The target was a DUF559 domain-containing protein from a Flavobacteriaceae bacterium, and the sequence used may represent one domain of it. Its binding site was a mostly helical surface, where a patch of leucines lay among charged side chains.

Target sequence: MRNRSQLELKFILLWKEVEGQPLCEEHRFHEKRKWRFDFAHIEAKVAIEIEGGIWNQSRHTKAVGYIKDCEKYNTALFNGWAVIRLPSHWITEEVLLSVKKLIEERCQTSTQNTGQAP

The starting design was a minibinder of 91 residues: QKKKKKKGKGLSNFTPEERKLKVQLIDLIAEIEDEEMKQKIIEIYEKNRKTLDGLLKILKAMYKEAKKYGSDRRFIKKVKKLIKKAKKLAQ

In silico complex, binder last:
């Protein structure tokens, strides 16, 4: 399946509009689990997950998904990832500019963070 | 002696209304169901996305391709509405 969802395409196009950094698609962040991020900036360890609608899912299915999401995203956090989860109405210029800024800040911290600088 | 330029000024060369039009255009591109049409429109978008005249060109291409590919009437109406908005902003 190479088709992107409608929301993923919206994100990609808007990310270009804010001149966002290059992102890796469907990035695996765990050695053994098959977890993937929809989009990731690997150096900054910033991930973006596009949250599709779940309007037709039963309460039972939603509870299982919630538990799986907790495990995935808590594990990502313990591995240093900042995971930004974007439902459709948060795919906006303002939010994406904030994500862009987070990536920039983490890249600056990563290159200069060695404790005491001369 | 590097003077700080406002970040995002190049990203925001559009007025607020033009940016809103651009977001609505992006929403419509994402709604295209036919993959061949979608790819054609994305290519036109990439070449024309940086100016208001370019946005109007993209919208006109969407209208033409939507009729060619038999897109539903609701989608075509949305495209026509945005064309009118873009023309008004270009005055």
């Amino acid at each position: 399946m190479r088709n992107r969802s409608q929301l993923e395409l919206k994100f990609i196009l808007l990310w270009k509009e804010v001149e966002g950094q290059p992102l890796c698609e469907e990035h695996r962040f765990h050695e053994k689990r098959k977890w993937r991020f929809d989009f990731a900036h690997i150096e900054a360890k910033v991930a973006i997950e596009i949250e599709g609608g779940i309007w037709n899912q039963s309460r039972h299915t939603k509870a299982v998904g919630y538990i799986k999401d907790c495990e995935k995203y808590n594990t990502a956090l313990f591995n240093g990832w900042a995971v930004i989860r974007l439902p459709s109405h948060w795919i906006t210029e303002e939010v994406l500019l904030s994500v862009k800024k987070l990536i920039e800040e983490r890249c600056q911290t990563s290159t200069q963070n060695t404790g005491q600088a001369p | 002696q590097k003077k700080k330029k406002k970040k995002g000024k190049g990203l925001s060369n559009f007025t607020p209304e033009e940016r809103k039009l651009k977001v609505q255009l992006i929403d419509l591109i994402a709604e295209i169901e036919d993959e061949e049409m979608k790819q054609k429109i994305i290519e036109i978008y990439e070449k024309n996305r940086k100016t208001l005249d370019g946005l109007l060109k993209i919208l006109k291409a969407m209208y033409k391709e939507a009729k060619k590919y038999g897109s539903d009437r609701r989608f075509i109406k949305k495209v026509k509405k945005l064309i009118k908005k873009a023309k008004k902003l270009a005055q």

All structures were modelled, and the effect of each mutation on binding was assessed by computation rather than by experiment.

In the starting model, binder residues I26, I29 and A30 on helix 1, with I42 and Y45 on helix 2, covered the target patch formed by L9, K10, L13 and L14. Salt bridges ran around this centre, joining binder R19 to target E93, D27 to K10, E46 to K16, and both K22 and R49 to E17. Each round was built on the best design so far, termed the reference, and compared with it.

Round 1 introduced I26W+E31T into helix 1 and produced a large predicted loss. Binder I26 had nestled among target K10, L13 and L14, whereas E31 only grazed target Q6. The variant could not be placed reliably, so crowding by the bulky indole was a plausible but unconfirmed cause.

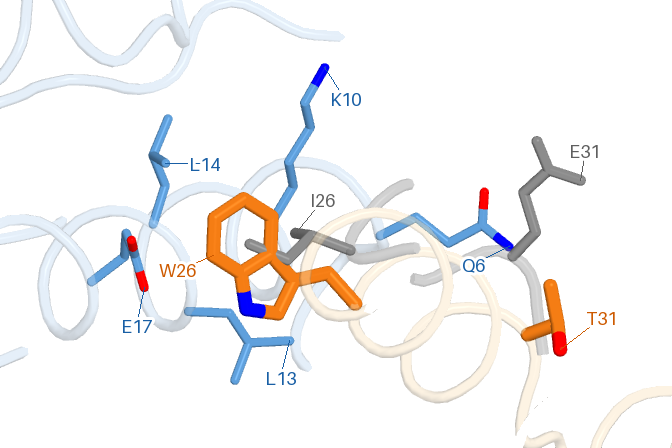
I26W+E31T beside target Q6, K10, L13 and L14, with old side chains in gray, new ones in orange and target residues in blue. Only one of the repeated predictions is pictured each time, with dashes for its possible hydrogen bonds; a bond that most other predictions lack is treated as absent in the text.

In round 2, I29L+R49Q was predicted to weaken binding. Leucine preserved the helix 1 contact with target L13, but the neutral glutamine at loop position 49 could not replace the salt bridge to target E17. Binder Y45 also lost its hydrogen bond to E17, making this polar region the likelier source of the loss.

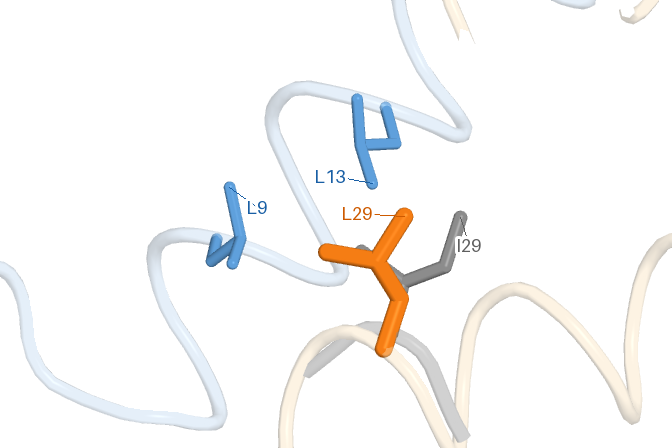
I29L beside target L9 and L13.

I26D+E31D, in round 3, ranked far lower than the reference and yielded no dependable binding pose. Aspartate at position 26 would put a charge against target L13 and L14, which probably mattered more than shortening the peripheral side chain at 31.

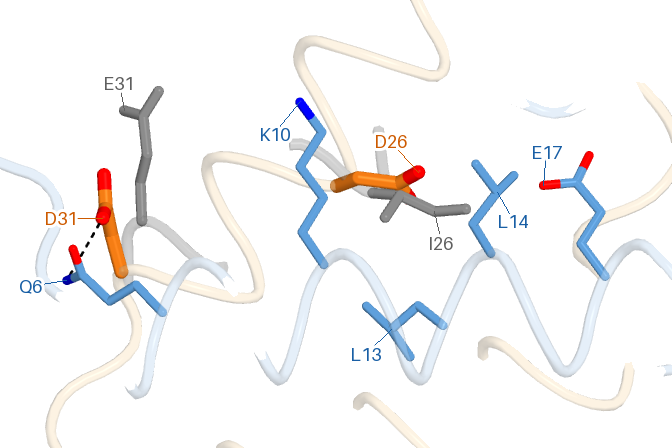
I26D+E31D with target Q6, K10, L13 and L14.

Round 4 tested I26F+D27W, which was expected to reduce affinity sharply. The bound arrangement was uncertain, but tryptophan could not maintain the salt bridge from binder D27 to target K10, and a rigid phenyl ring may have fitted poorly where isoleucine had lain. Either mutation could have been responsible.

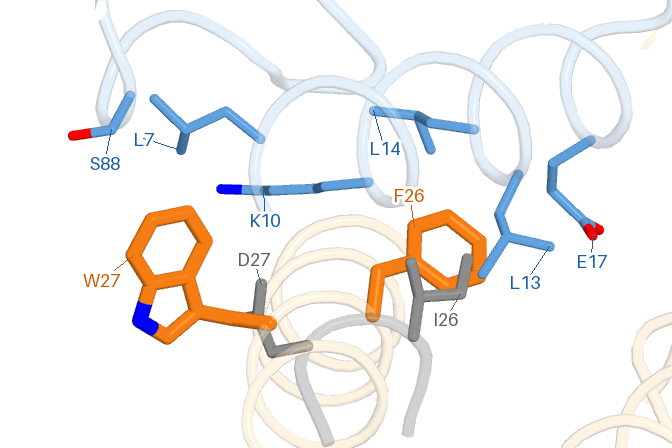
I26F+D27W near target K10, L13 and L14.

The round 5 variant, A30L+E31Q, was predicted to bind more weakly. Alanine had rested against target Q6 and K10; leucine lay against L9 and K10 and made a backbone hydrogen bond to Q6, while Q31 found no lasting partner. Binder I26 and D27 no longer packed against K10, and the bridge from R19 to target E93 disappeared, suggesting that leucine was accommodated at the expense of other helix 1 contacts.

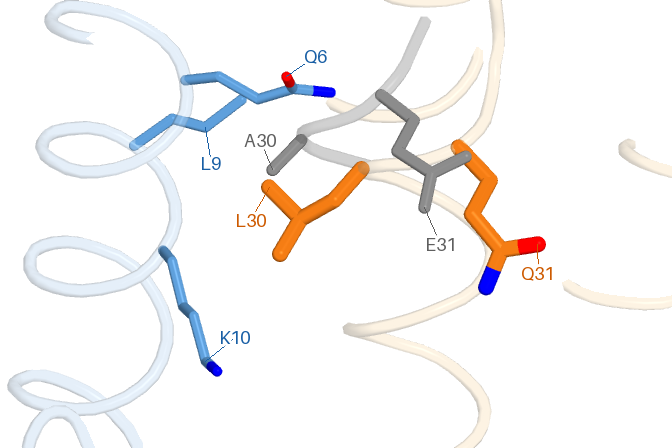
A30L+E31Q with target Q6, L9 and K10.

A large predicted loss followed L11I+R49L in round 6. These loop positions had both reached the target, L11 at V18 and E19, and R49 through its salt bridge to E17. Neither replacement held a steady contact. Leucine had no charge to offer E17, and hydrophobicity alone appeared insufficient at position 11.

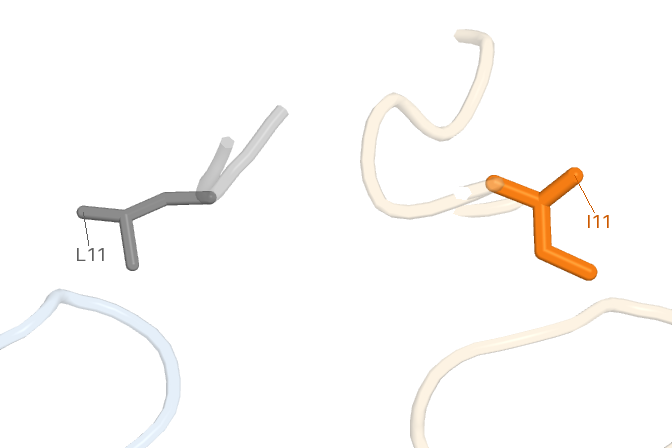
L11I, with the old binder superimposed on the new pose.

In round 7, R19V+E31R ranked lower. Valine on helix 1 still touched target E93 but could not pair with its charge, and R31 remained as marginal to target Q6 as glutamate had been. The missing salt bridge probably outweighed new packing between binder Y45 and target E17.

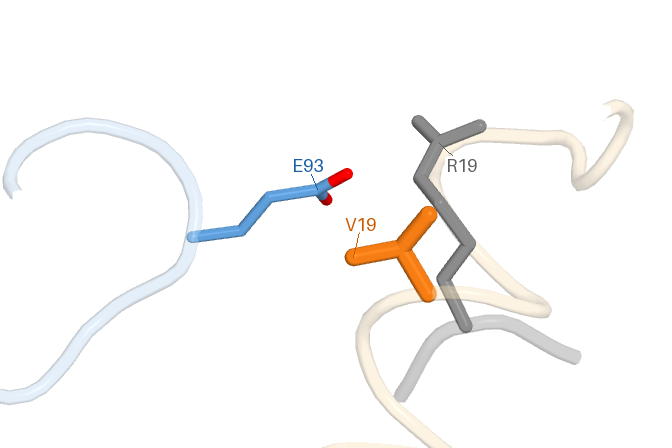
R19V beside target E93.

Round 8 combined E35R+R49K and was predicted to weaken binding greatly. Position 35 on helix 2, previously without a stable partner, gained a hydrogen bond to target N3. However, K49 merely brushed target K16 and made no bridge to E17, while the binder shifted and lost the packing of D27 on target K10 and A30 on Q6. Lysine kept the charge but may have lacked the reach and hydrogen-bonding geometry of arginine.

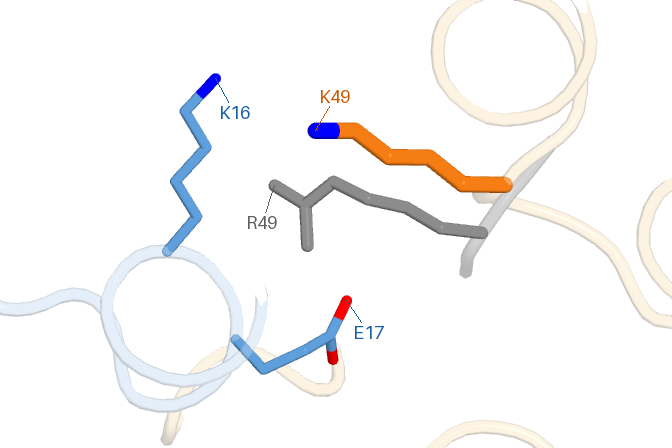
R49K with target K16 and E17.

Round 9 introduced L11W+E46D and produced a predicted gain. Where leucine had lain on target V18 and E19, tryptophan spread against E17 and E93 and formed a hydrogen bond to E93. On helix 2, the shorter D46 kept the salt bridge to target K16 but gave up the accompanying packing. The indole, with its broad face and hydrogen-bond donor, was the likelier contributor, although it was not tested alone. Both mutations were carried into the new reference.

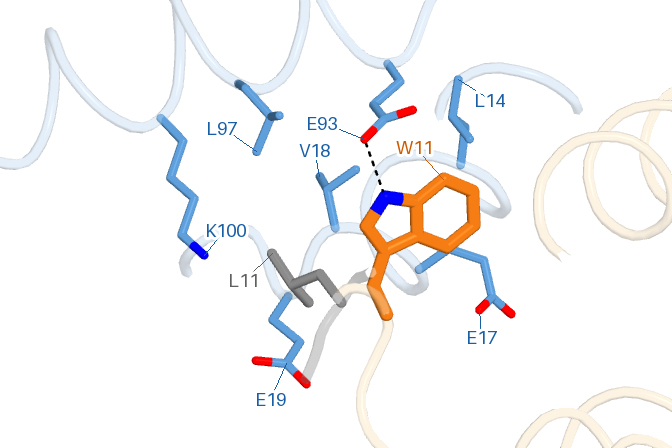
L11W among target E17, V18, E19 and E93.

A30R+Y45V, in round 10, ranked far below this reference, and no trustworthy complex emerged. Arginine would have brought a long, positive side chain close to target K10, while valine on helix 2 removed the ring that covered target L13 and the hydroxyl suited to bonding with E17. Their effects could not be separated.

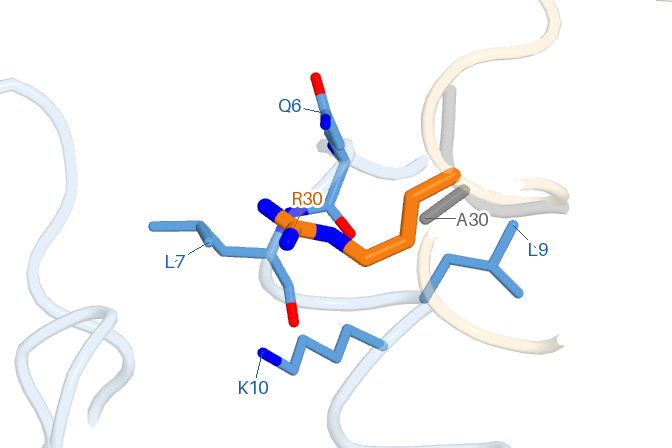
A30R near target Q6, L9 and K10, with the variant superimposed on the earlier design's pose.

In round 11, D27N+Y45I was expected to reduce affinity substantially. Asparagine replaced the salt bridge to target K10 with a hydrogen bond. Isoleucine still met target L13 but could not bond to E17, and binder W11 lost its packing on E17 and its hydrogen bond to E93. Nonpolar contact at position 45 therefore seemed to reproduce only part of the role of tyrosine.

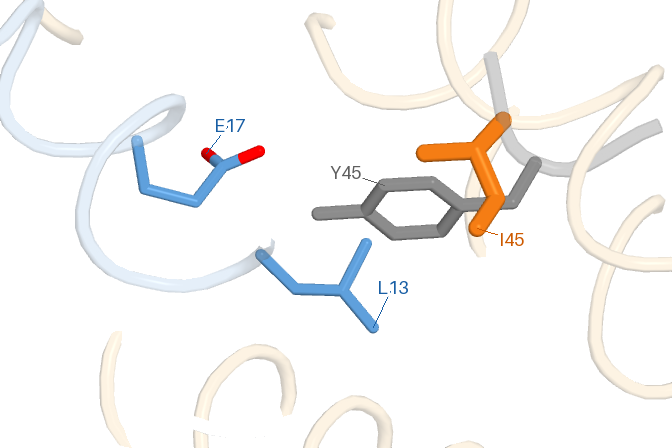
Y45I beside target L13 and E17.

Round 12 tested E35S+R49P, with a large predicted loss. Position 35 exchanged a faint contact with target N3 for packing against M1. Binder R49, which in this reference lay against target K16 and E17 and bridged to the latter, gave way to a proline with no persistent contact. Proline may also have constrained the loop.

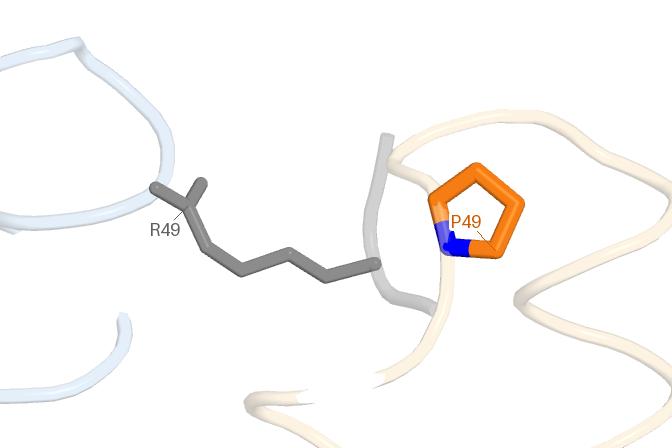
R49P, with the old binder overlaid on the new pose.

The A30L+R49S variant of round 13 was predicted to bind much more weakly. Its position on the target was too uncertain for new contacts to explain the result. The loss was nevertheless consistent with earlier variants that placed leucine beside target K10 or removed the arginine paired with target E17.

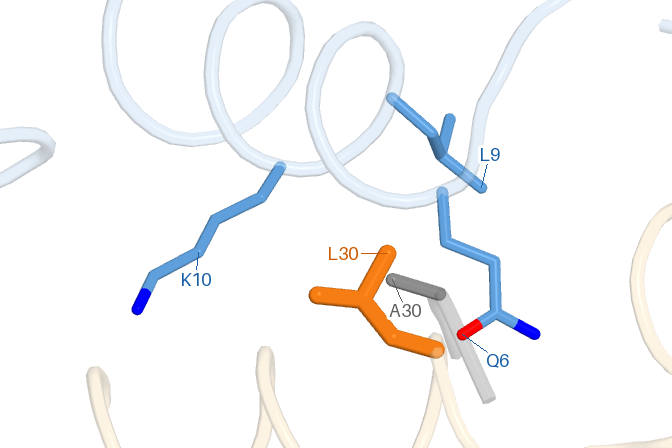
A30L with target Q6, L9 and K10.

In round 14, I26W+R49V ranked far lower, again without a credible pose. The pair enlarged the side chain facing target L13 and L14 and removed a positive partner of E17, so it may have disturbed the nonpolar centre and the charged rim together.

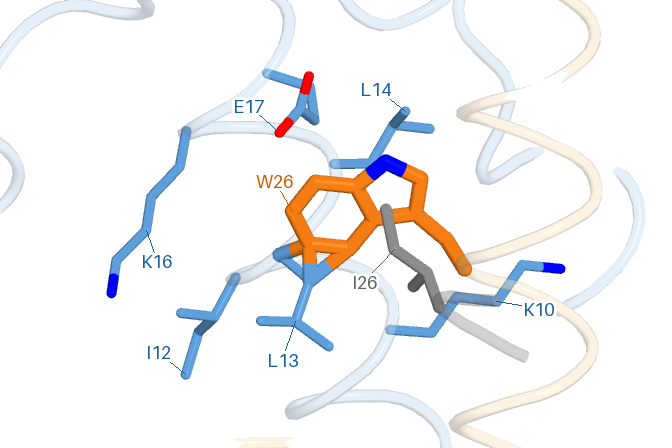
I26W near target K10, L13 and L14.

W11N+D46S, in round 15, was predicted to weaken binding. The small asparagine retained none of the contacts of tryptophan with target E17 and E93, and serine only skimmed target K16, where aspartate had formed a salt bridge. The result supported the value of the pair without showing which mattered more.

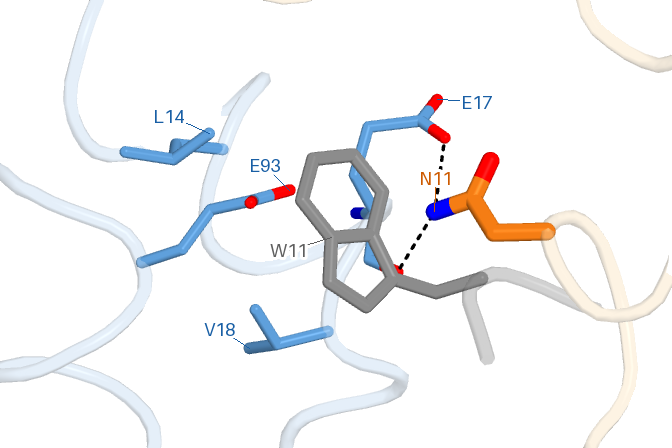
W11N with target E17, V18 and E93.

Round 16 made two conservative mutations in helix 2, I42V+D46E, and left predicted binding essentially unchanged. Valine scarcely reached target L9, against which isoleucine had packed, while glutamate kept the bridge to target K16 and regained packing there. The effects may have been small or may have cancelled, and the reference was retained.

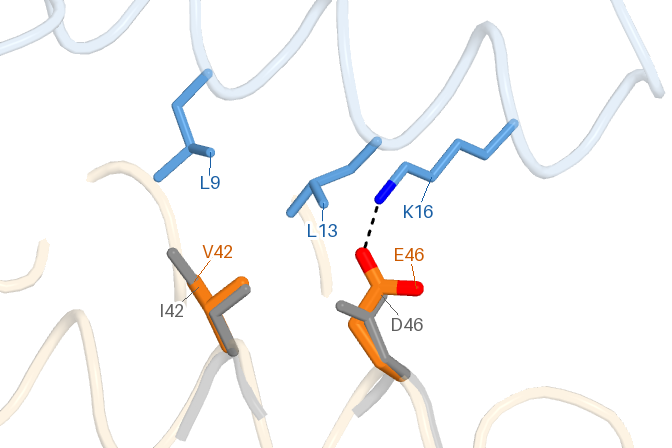
I42V+D46E beside target L9, L13 and K16.

In round 17, K7E+A30V was expected to enhance affinity. Valine kept the contacts of alanine with target Q6 and K10, extended them to R2 and L9, and made a backbone hydrogen bond to Q6. Binder D27 and E31 also gained salt bridges to target R2. The compact branched side chain plausibly filled space without displacing its neighbours. Loop position 7 had no stable target contact before or after, although an indirect effect of its charge reversal could not be excluded. This variant became the reference.

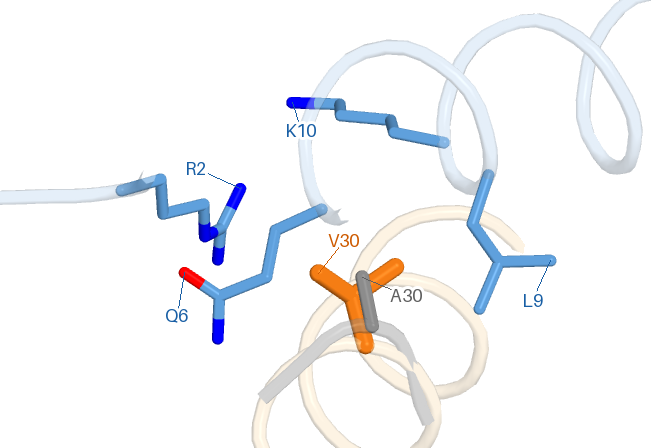
A30V among target R2, Q6, L9 and K10.

V30L+R49K, in round 18, gave a large predicted loss. Leucine still contacted target Q6, L9 and K10 but no longer R2. Binder D27 also parted from R2, and I29 from target L13, although K38 gained a hydrogen bond to Q6. Lysine at 49 again failed to bridge to target E17. The lost helix 1 contacts recalled round 5 and suggested that leucine was too long for position 30, though lysine may have shared the cost.

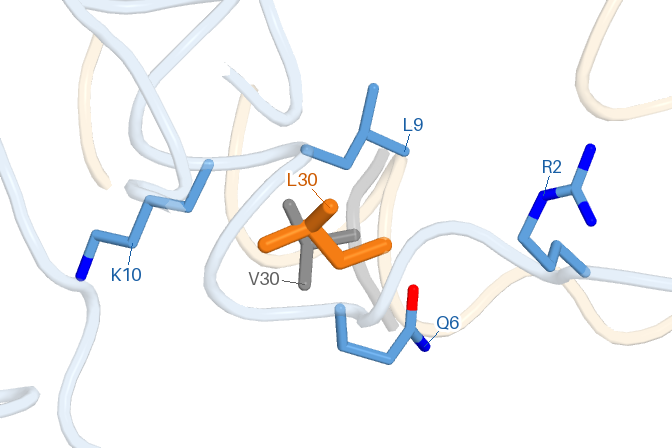
V30L with target R2, Q6, L9 and K10.

The best design overall was therefore that of round 17, which carried K7E+L11W+A30V+E46D. It was predicted to bind much more tightly than the starting design, and its interface was modelled with confidence.

Final sequence: QKKKKKEGKGWSNFTPEERKLKVQLIDLIVEIEDEEMKQKIIEIYDKNRKTLDGLLKILKAMYKEAKKYGSDRRFIKKVKKLIKKAKKLAQ

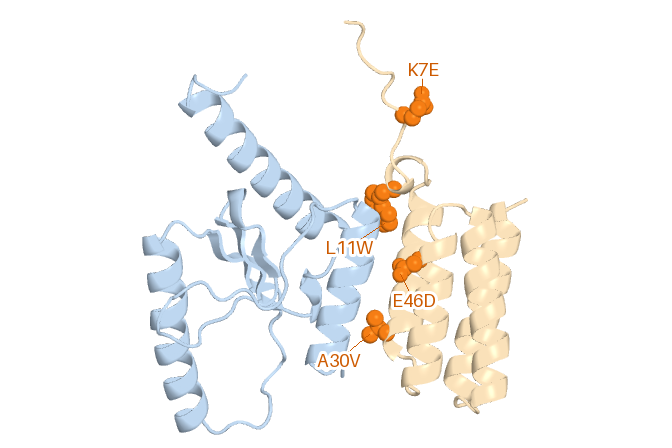
The final complex, with the target in pale blue, the binder in pale orange and side chains that differ from the start as orange spheres.

Taken together, the predictions favored a binder that covered target L9, L13 and L14 with moderately sized aliphatic side chains: isoleucine at 26 and 29, valine at 30, and isoleucine or perhaps valine at 42. Around this centre they favored tryptophan at 11 against target E17, V18 and E93, and tyrosine at 45 spanning L13 and E17. The preferred charges complemented the target, with binder K22 and R49 facing E17, D27 facing R2 and K10, E31 facing R2, and either acidic residue at 46 facing K16.

Because mutations were made in pairs, the substitutions to avoid were inferred from the variants that ranked lower. These carried aromatic or acidic residues at binder position 26, leucine or arginine at 30, isoleucine or asparagine at 11, aliphatic residues at 45, or uncharged residues at 19, 27 or 46. The most frequently repeated pattern concerned R49, since every variant that replaced it, even with lysine, was predicted to bind more weakly.